Designing a minibinder against a Hint domain-containing protein from Defluviimonas

A tryptophan was the most distinctive residue of this site on the Hint domain-containing protein from Defluviimonas. Together with a methionine and an isoleucine, it offered a hydrophobic patch on the target's strands, bordered by loops and charged side chains. Our binder was a minibinder of 86 residues. All structures and all gains or losses in binding were computed, and none was checked by experiment.

The target sequence was: MPSFTPGTFIATPTGERAIEDMRPGDRVITRDRGVQEVKWAGRRRFNHTELASAEHLGPVLISKGSLGNGLPERDMMVSPNHRLLVPGDRTVLKLEQHEALVAAKHLINSRTIRRVDALGGAYVHVVCSQGTMMMANGCWSESFQPADNNPNGLGNAQRNEVLEIFPELAAKAARRPGTFPSPTPRRGPQFLN

The starting binder was: MRIFEVPEENKEDLIKALQKAIEILEDPDVKNVHRIVGKFRVFVMEEGDKLVAVIIPIRSKNRGAGLEFDENTVELLKEYIEKLKQ

Co-folded model of the target and the binder:
């Protein structure tokens, strides 16, 4: 999962809120799955020594306006595999679609989007009921759900990154009997309630 | 639906944002939309088998500033718009 640094503002039904202030039970606006409830929120601090041993996790700065159309609306720092929805003509693939999900590390240029040398910092991550996109500083941002049906096939880099930053989420991704609602076995084609 | 007092300077933009949300909610082919209308953001998105709309101010640091409603409350929303015009 893509992670944000503190000071990133998330669109919610009651206004924009700093991501570090979000708690389980809070609600967020999603792009196409309604208003969803935050199920988990975590913060991971890291110091210079930890970053030196894990340089691949160093944040990417995306400067205000660097993605066009005034976006992001504020400077934003995210983990390198964090995916953002950007206009398709800003990708190397030249997609026919008007927009594409692109990892922050693939948006790096020599000036306005770049790795930063951090002496320390923090990542903040929230998990919703379903995998979806939430709006961060005006940009649609991918949100990872550890219990999604396809945890091994989609976004392996994103999954590996979030589990490296937040290893406690590995238990939620494994789905033990009785920890989340288990599928109820259904008899044949009958639907009795 | 929650109703809040709106600063006079934002009232015209809020009316336009509400009207845009109604337009989107009444169009069966349009869904999962984000629009900026004046000083407001308008979201209309699927939630199960219904549509939900949310309107929040741009750069809204004040909690409780948003309006949330669904397609079943459009007529009440039209009444709210008329009240705002007073």
């Amino acid at each position: 999962m893509p992670s944000f640094t503190p000071g990133t503002f998330i669109a919610t039904p009651t206004g924009e809120r700093a991501i570090e202030d979000m708690r389980p039970g809070d609600r967020v606006i999603t792009r196409d799955r309604g208003v969803q409830e935050v199920k988990w929120a975590g913060r991971r601090r890291f110091n210079h020594t930890e970053l030196a041993s894990a340089e691949h996790l160093g944040p990417v700065l995306i400067s205000k306006g660097s993605l066009g159309n005034g976006l992001p609306e504020r400077d934003m720092m995210v983990s390198p595999n964090h995916r953002l929805l950007v206009p398709g003509d800003r990708t190397v693939l030249k997609l026919e679609q008007h927009e594409a999900l692109v990892a922050a590390k693939h948006l790096i240029n020599s000036r306005t989007i770049r790795r930063v040398d951090a002496l320390g910092g923090a990542y903040v991550h929230v998990v919703c009921s379903q995998g979806t996109m939430m709006m961060a500083n005006g940009c649609w941002s991918e949100s990872f759900q550890p219990a999604d049906n396809n945890p091994n096939g989609l976004g392996n880099a994103q999954r590996n990154e979030v589990l490296e930053i937040f290893p406690e989420l590995a238990a939620k991704a494994a789905r033990r009997p009785g920890t989340f609602p288990s599928p109820t076995p259904r008899r044949g084609p009958q639907f009795l309630n | 639906m929650r109703i809040f007092e709106v600063p006079e300077e934002n009232k015209e933009d809020l009316i336009k944002a509400l009207q845009k949300a109604i337009e989107i909610l009444e169009d069966p082919d349009v869904k999962n939309v984000h629009r900026i209308v004046g000083k407001f953001r308008v979201f209309v998105m699927e939630e199960g088998d219904k549509l939900v709309a949310v309107i929040i101010p741009i750069r809204s640091k004040n909690r409780g500033a948003g309006l949330e409603f669904d397609e079943n409350t459009v007529e009440l929303l039209k009444e709210y718009i008329e009240k705002l015009k007073q």

At the outset, the binder's F43 lay against the target's I29, M135 and W140. Its second strand and the loop after its third made backbone hydrogen bonds to the target, while its R41 and E68 formed salt bridges. Each mutant was built on the template, the best design up to that point, and compared with it.

1. G66->W ranked far worse than the template. This loop glycine had only grazed the target's P13 and T14, and the mutant had no reliable pose. Tryptophan may have been too bulky there, or the loop may have needed glycine's flexibility.

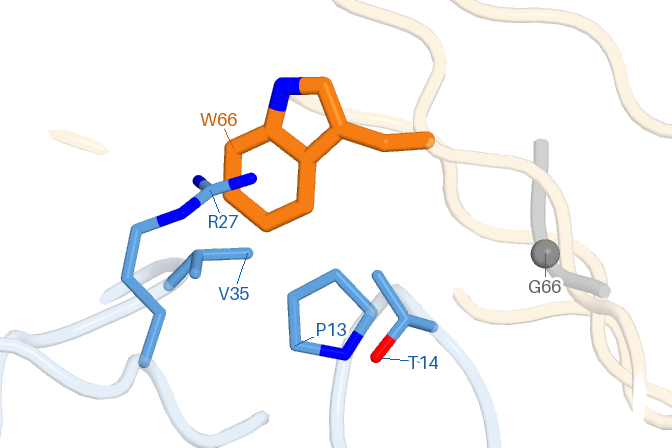
G66->W laid onto the earlier pose near target P13 and T14, with the old side chain gray, the new one orange and target residues blue. In every panel, a dashed line is a polar contact in that particular model; only those that persist from model to model count as bonds in the text.

2. E46->M/E47->L underperformed badly in silico. On the second strand, E46 had paired its backbone with the target's G34, while E47 had rested on that glycine and hydrogen-bonded to the backbone of target V35. With both glutamates made hydrophobic, no dependable pose emerged, and neither substitution could be singled out.

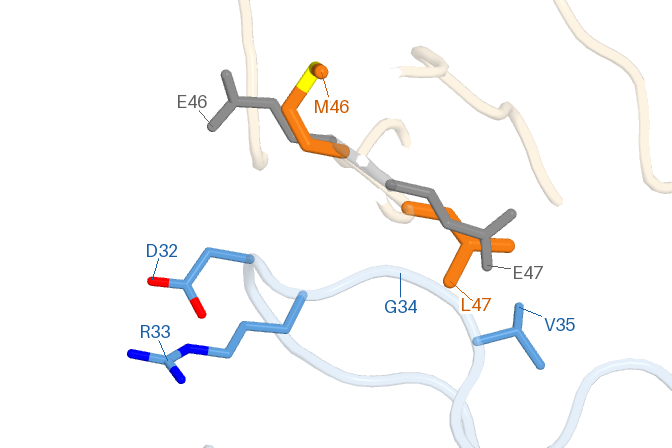
E46->M/E47->L laid onto the earlier pose beside target D32, R33, G34 and V35.

3. With M45->F/R63->H, the ranking fell steeply. M45 had packed against the target's I29 and G34, and the loop residue R63 had sat near the like charge of target R17. The mutant's placement was uncertain. A rigid ring may have crowded the strand where methionine could bend, although the histidine was not tested separately.

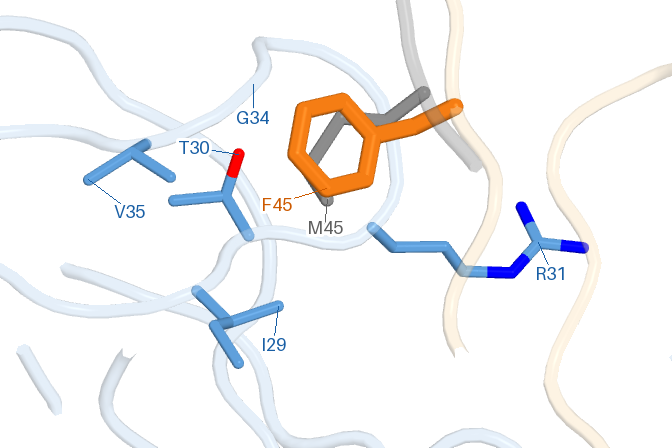
M45->F beside target I29, G34 and V35.

4. K61->R ranked about level with the template, which we kept. The loop lysine had only brushed target E16. Arginine reached the target's F9 but also approached its positive R74, and the binder's E47 lost its hydrogen bond to target V35. The gain and the costs plausibly cancelled.

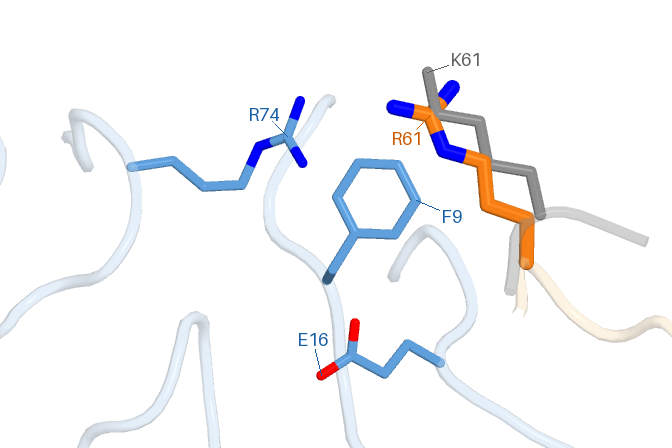
K61->R among target F9, E16 and R74.

5. G64->A underperformed in silico. The glycine had made a backbone hydrogen bond with target T14, whereas alanine scarcely met the target's T14 and G15. The neighboring A65 lost its own bond to that threonine. Even a methyl group, it seemed, disturbed the shape of this loop.

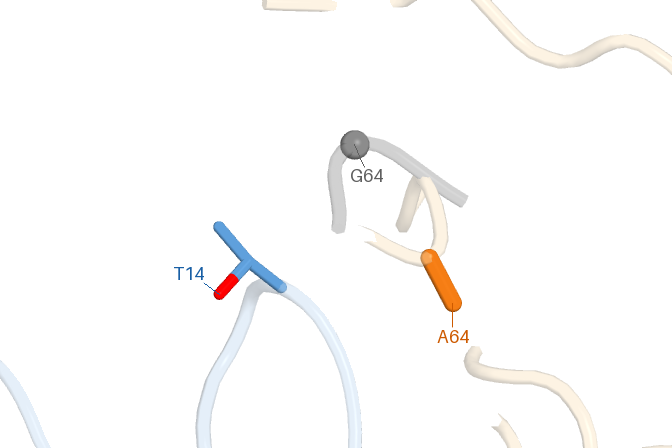
G64->A near target T14, with the old binder laid onto the new pose.

6. R41->M ranked worse. From the second strand, the arginine had formed salt bridges with the target's E16 and E73 and packed on its M135. Methionine offered a long chain without the charge, and no trustworthy pose was found. Hydrophobic bulk alone was apparently a poor replacement.

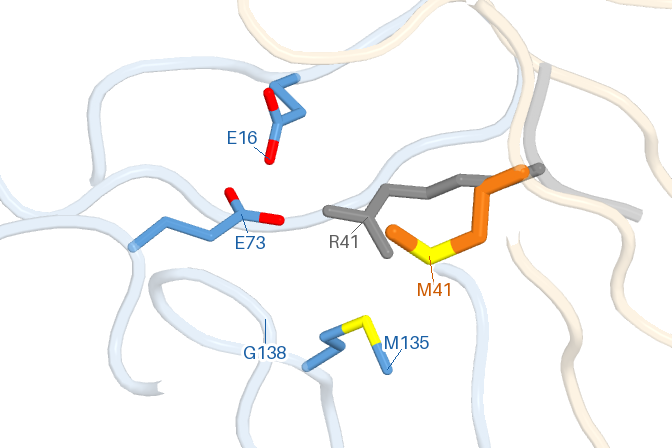
R41->M near target E16, E73 and M135.

7. V52->L outperformed the template in silico and replaced it. This third-strand valine had made no steady contact, but leucine, longer by one carbon, packed on the target's V35. The extra reach probably extended the hydrophobic interface at little cost.

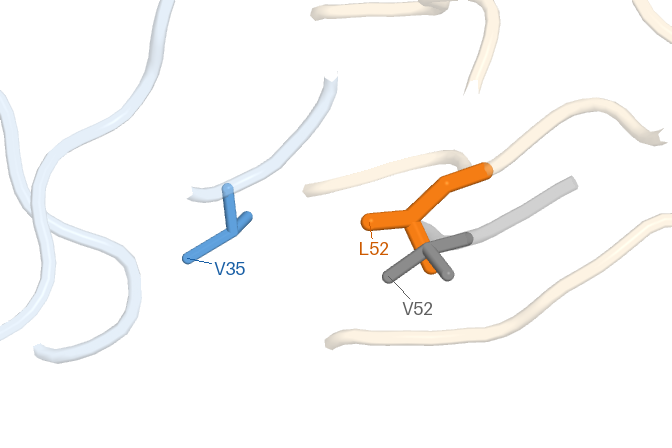
V52->L beside target V35.

8. F43->I/I56->E ranked far below the new template. F43 had covered the target's I29, M135 and W140, and I56, on the third strand, had lain over its A11, P13, G15 and I29. The mutant could not be placed reliably. Either losing the ring or putting a charge on a nonpolar surface could have been responsible.

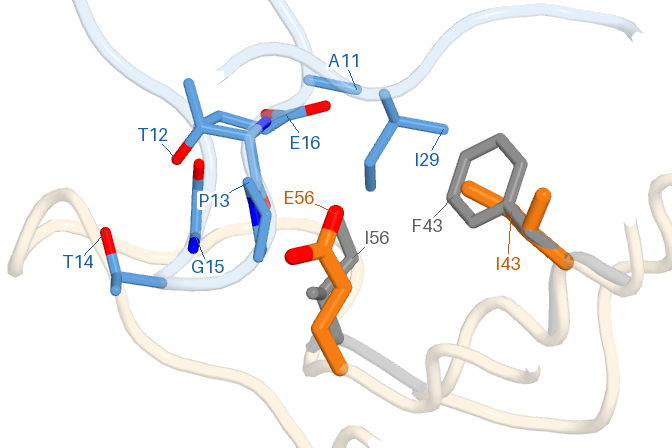
F43->I/I56->E laid onto the earlier pose near target A11, P13, G15 and I29.

9. For R2->K/G64->Y, the ranking was worse. Position 2 made no steady contact with either side chain. Tyrosine at 64 forfeited the backbone bond to target T14, as alanine had. The pose shifted, and although the binder's G66 gained a backbone bond to target P13, its A65 again let go of target T14. This reinforced the case for glycine at 64.

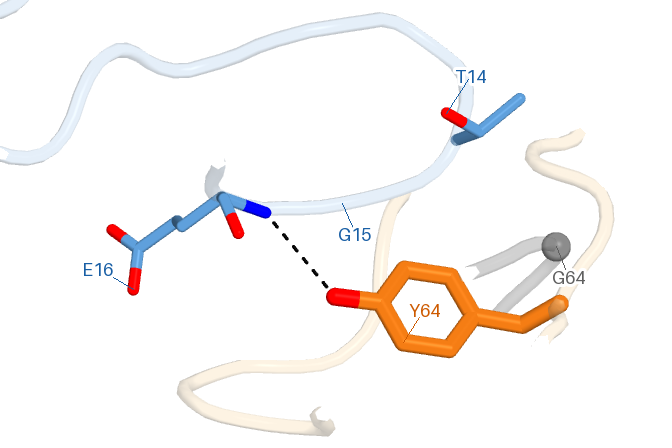
G64->Y near target T14, G15 and E16.

10. V33->F/F43->V underperformed by a wide margin in silico, and its pose was unresolved. V33, on the first strand, had had no steady contact with the target. Valine at 43 was probably too short to span the target's I29, M135 and W140, but the new ring at 33 may also have contributed.

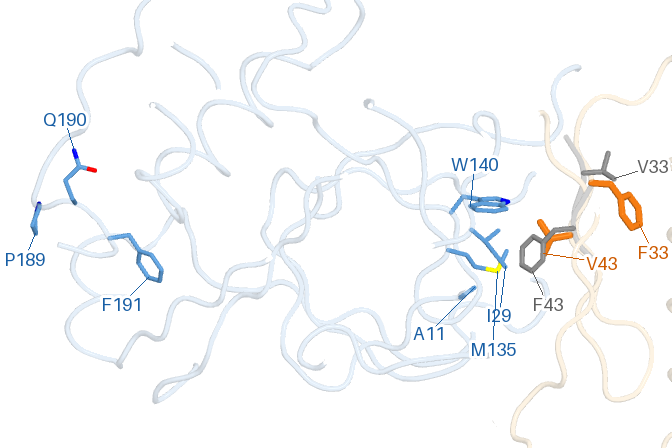
V33->F/F43->V with target I29, M135, W140 and F191.

11. F43->Y/E46->A also ranked much worse, with no credible pose. Tyrosine kept the ring but brought a hydroxyl to the hydrophobic patch, while alanine shortened a residue whose backbone had paired with target G34. These results suggested a preference for phenylalanine, though position 43 was never changed alone.

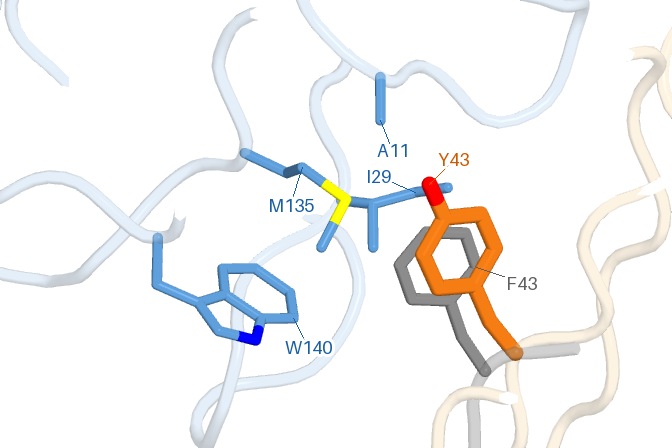
F43->Y facing target A11, I29, M135 and W140.

12. R41->E fell below the template in silico. The arginine's salt bridges gave way to a negative charge beside the target's E16 and E73. Elsewhere, the binder's I56 left target A11, and its R59 and A65 lost hydrogen bonds to target E16 and T14. Since both removing and reversing the charge hurt, a positive residue seemed to suit this position.

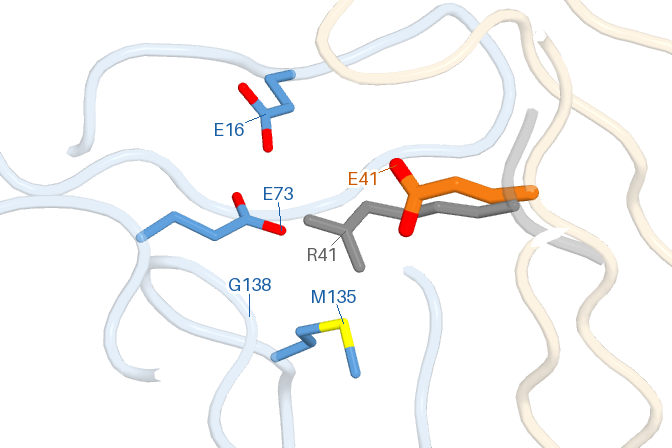
R41->E near target E16, E73 and M135.

13. E68->K ranked worse. On the fourth strand, the glutamate had packed on target P13 and formed a salt bridge with target R27. Lysine lost the bridge and hardly reached the proline, while the binder's N32 and E47 lost contacts with target D32 and V35. An acid was the likelier match for that arginine.

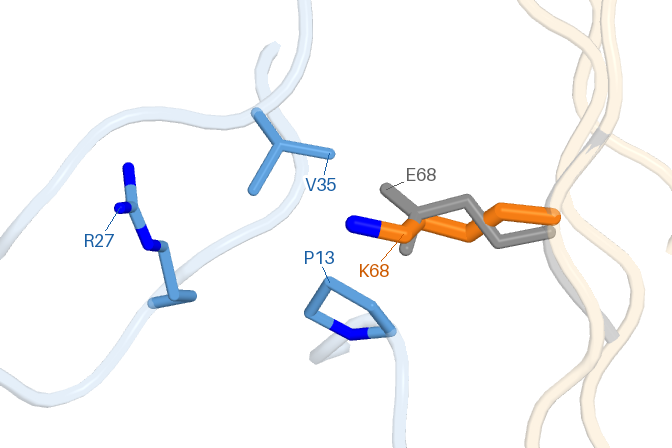
E68->K near target P13, R27 and V35.

14. R63->T left the ranking essentially unchanged, and the template stayed. Threonine removed the like charge near target R17 but made only a glancing contact with target T14. Relieving that repulsion was apparently not enough by itself.

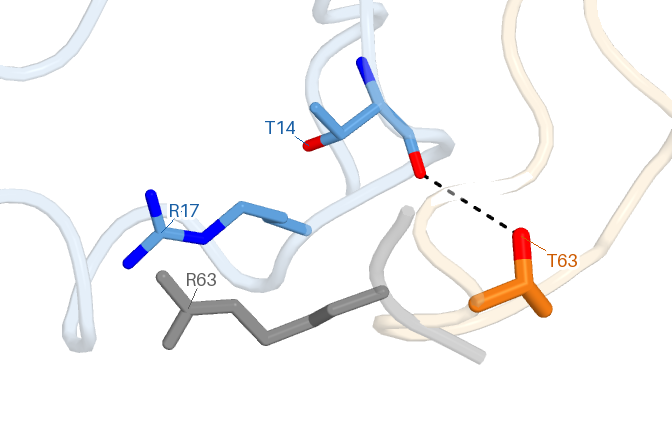
R63->T near target T14 and R17.

15. E47->K/R59->S underperformed heavily in silico. Lysine gave up the glutamate's contacts with target G34 and V35. The loop residue R59 had hydrogen-bonded to the target's E16 and E73, despite lying near its R74, whereas serine only skimmed the surface. The binder's S60 gained packing on target F9, but its N32 and A65 lost contacts. The damage could not be divided between the substitutions.

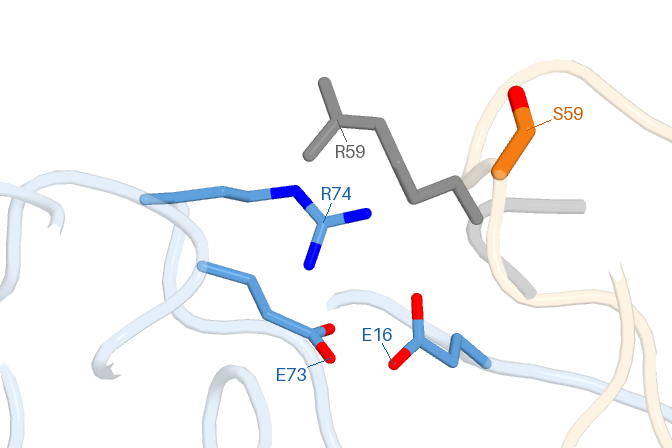
R59->S near target E16, E73 and R74.

16. E46->T performed on a par with the template and was not carried forward. Threonine kept the backbone bond to target G34 and added hydrogen bonds to the backbone of target D32 and R33. The contacts did not explain why this brought no gain, but glutamate was evidently replaceable here.

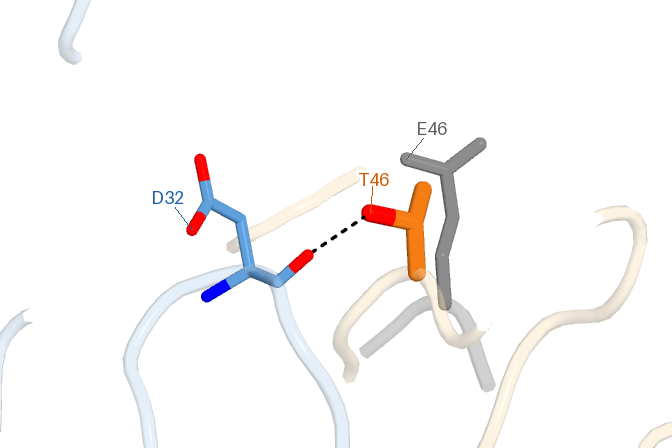
E46->T beside target D32.

17. F4->Q/M45->V ranked better and became the template. Position 4 made no steady contact before or after. Valine at 45 kept the packing on target G34 but released target I29, and the pose shifted. The binder's H34 reached target W140, its F43 reached target A11, and its E46 switched backbone partners from target G34 to V35. Meanwhile, its R41 lost the bridge to target E16 and its N32 left target D32. A compact, strand-favoring valine may have let the binder settle differently, but neither substitution was isolated.

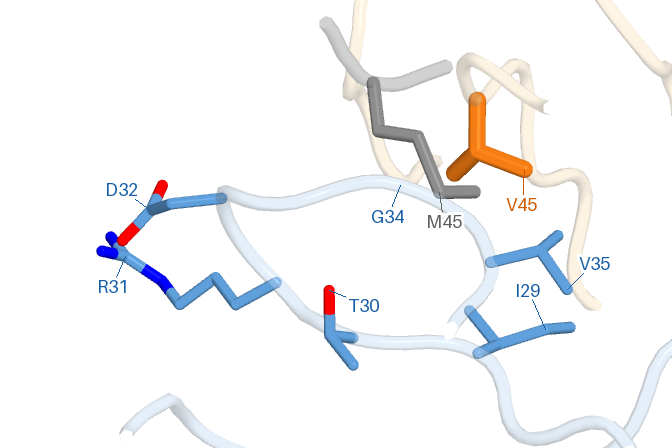
M45->V beside target I29, G34 and V35.

18. R63->P outperformed that template in silico and was kept. The arginine had by then formed a salt bridge with target D21 while still lying near target R17. Proline instead packed on the target's F9 and E16. The binder's R59 and N62 gained backbone hydrogen bonds to target R74, and its G64 gained one to target E16, although its F43 left target A11 and its R59 left target E73. Since threonine had been neutral on an earlier template, proline's packing and its restraint of the loop seemed likelier causes than the loss of charge.

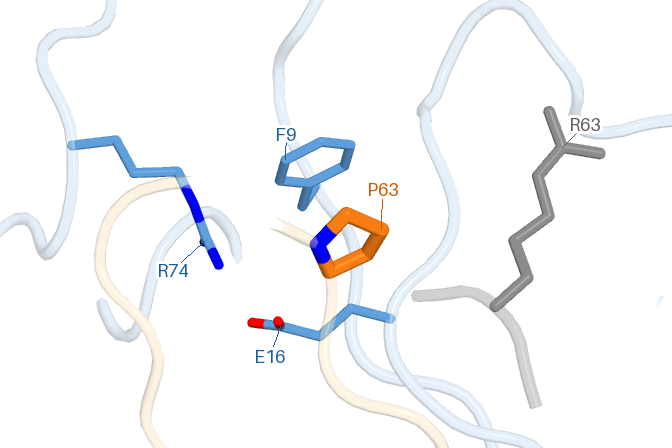
R63->P near target F9, E16 and R74, with the old binder laid onto the new pose.

The best design carried F4->Q/M45->V/V52->L/R63->P. It ranked far better than the start, and its interface was predicted with confidence.

Its sequence was: MRIQEVPEENKEDLIKALQKAIEILEDPDVKNVHRIVGKFRVFVVEEGDKLLAVIIPIRSKNPGAGLEFDENTVELLKEYIEKLKQ

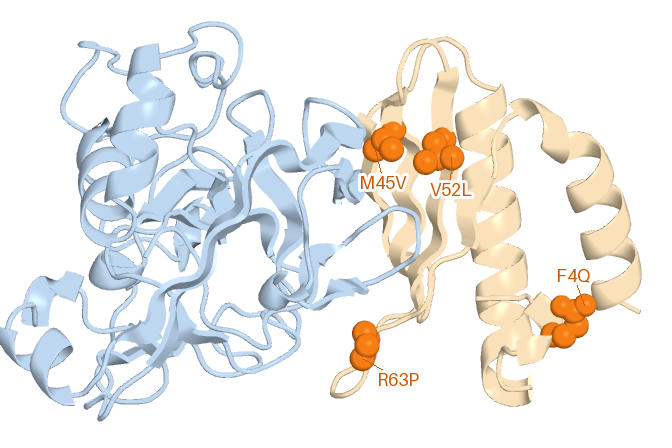
The final complex, with the target pale blue, the binder pale orange and the side chains that differ from the start as orange spheres.

What, then, did this target want? The predictions favored a hydrophobic center, with the binder's F43 on target I29, M135 and W140, and its H34 alongside. Aliphatic side chains extended that surface: V45 lay on target G34, V54 on target P13 and I29, I56 on target G15 and E16, and L52, in the final pose, on target P13.

Around this center, the predictions favored complementary charges: a positive residue at binder position 41 for target E73, and an acid at 68 for target R27, which the binder's E47 also engaged in the end. Position 46 contributed through its backbone and tolerated threonine. The binder's loop did best with proline at 63 and glycines at 64 and 66, its backbone bonding to the target's T14, E16 and R74.

The clearest things to avoid, by these predictions, were a side chain at 64, tryptophan at 66, loss of the positive charge at 41 and charge reversal at 68. Replacing F43, enlarging 45, charging 56 or changing 47 and 59 also looked risky, though that evidence came only from paired substitutions.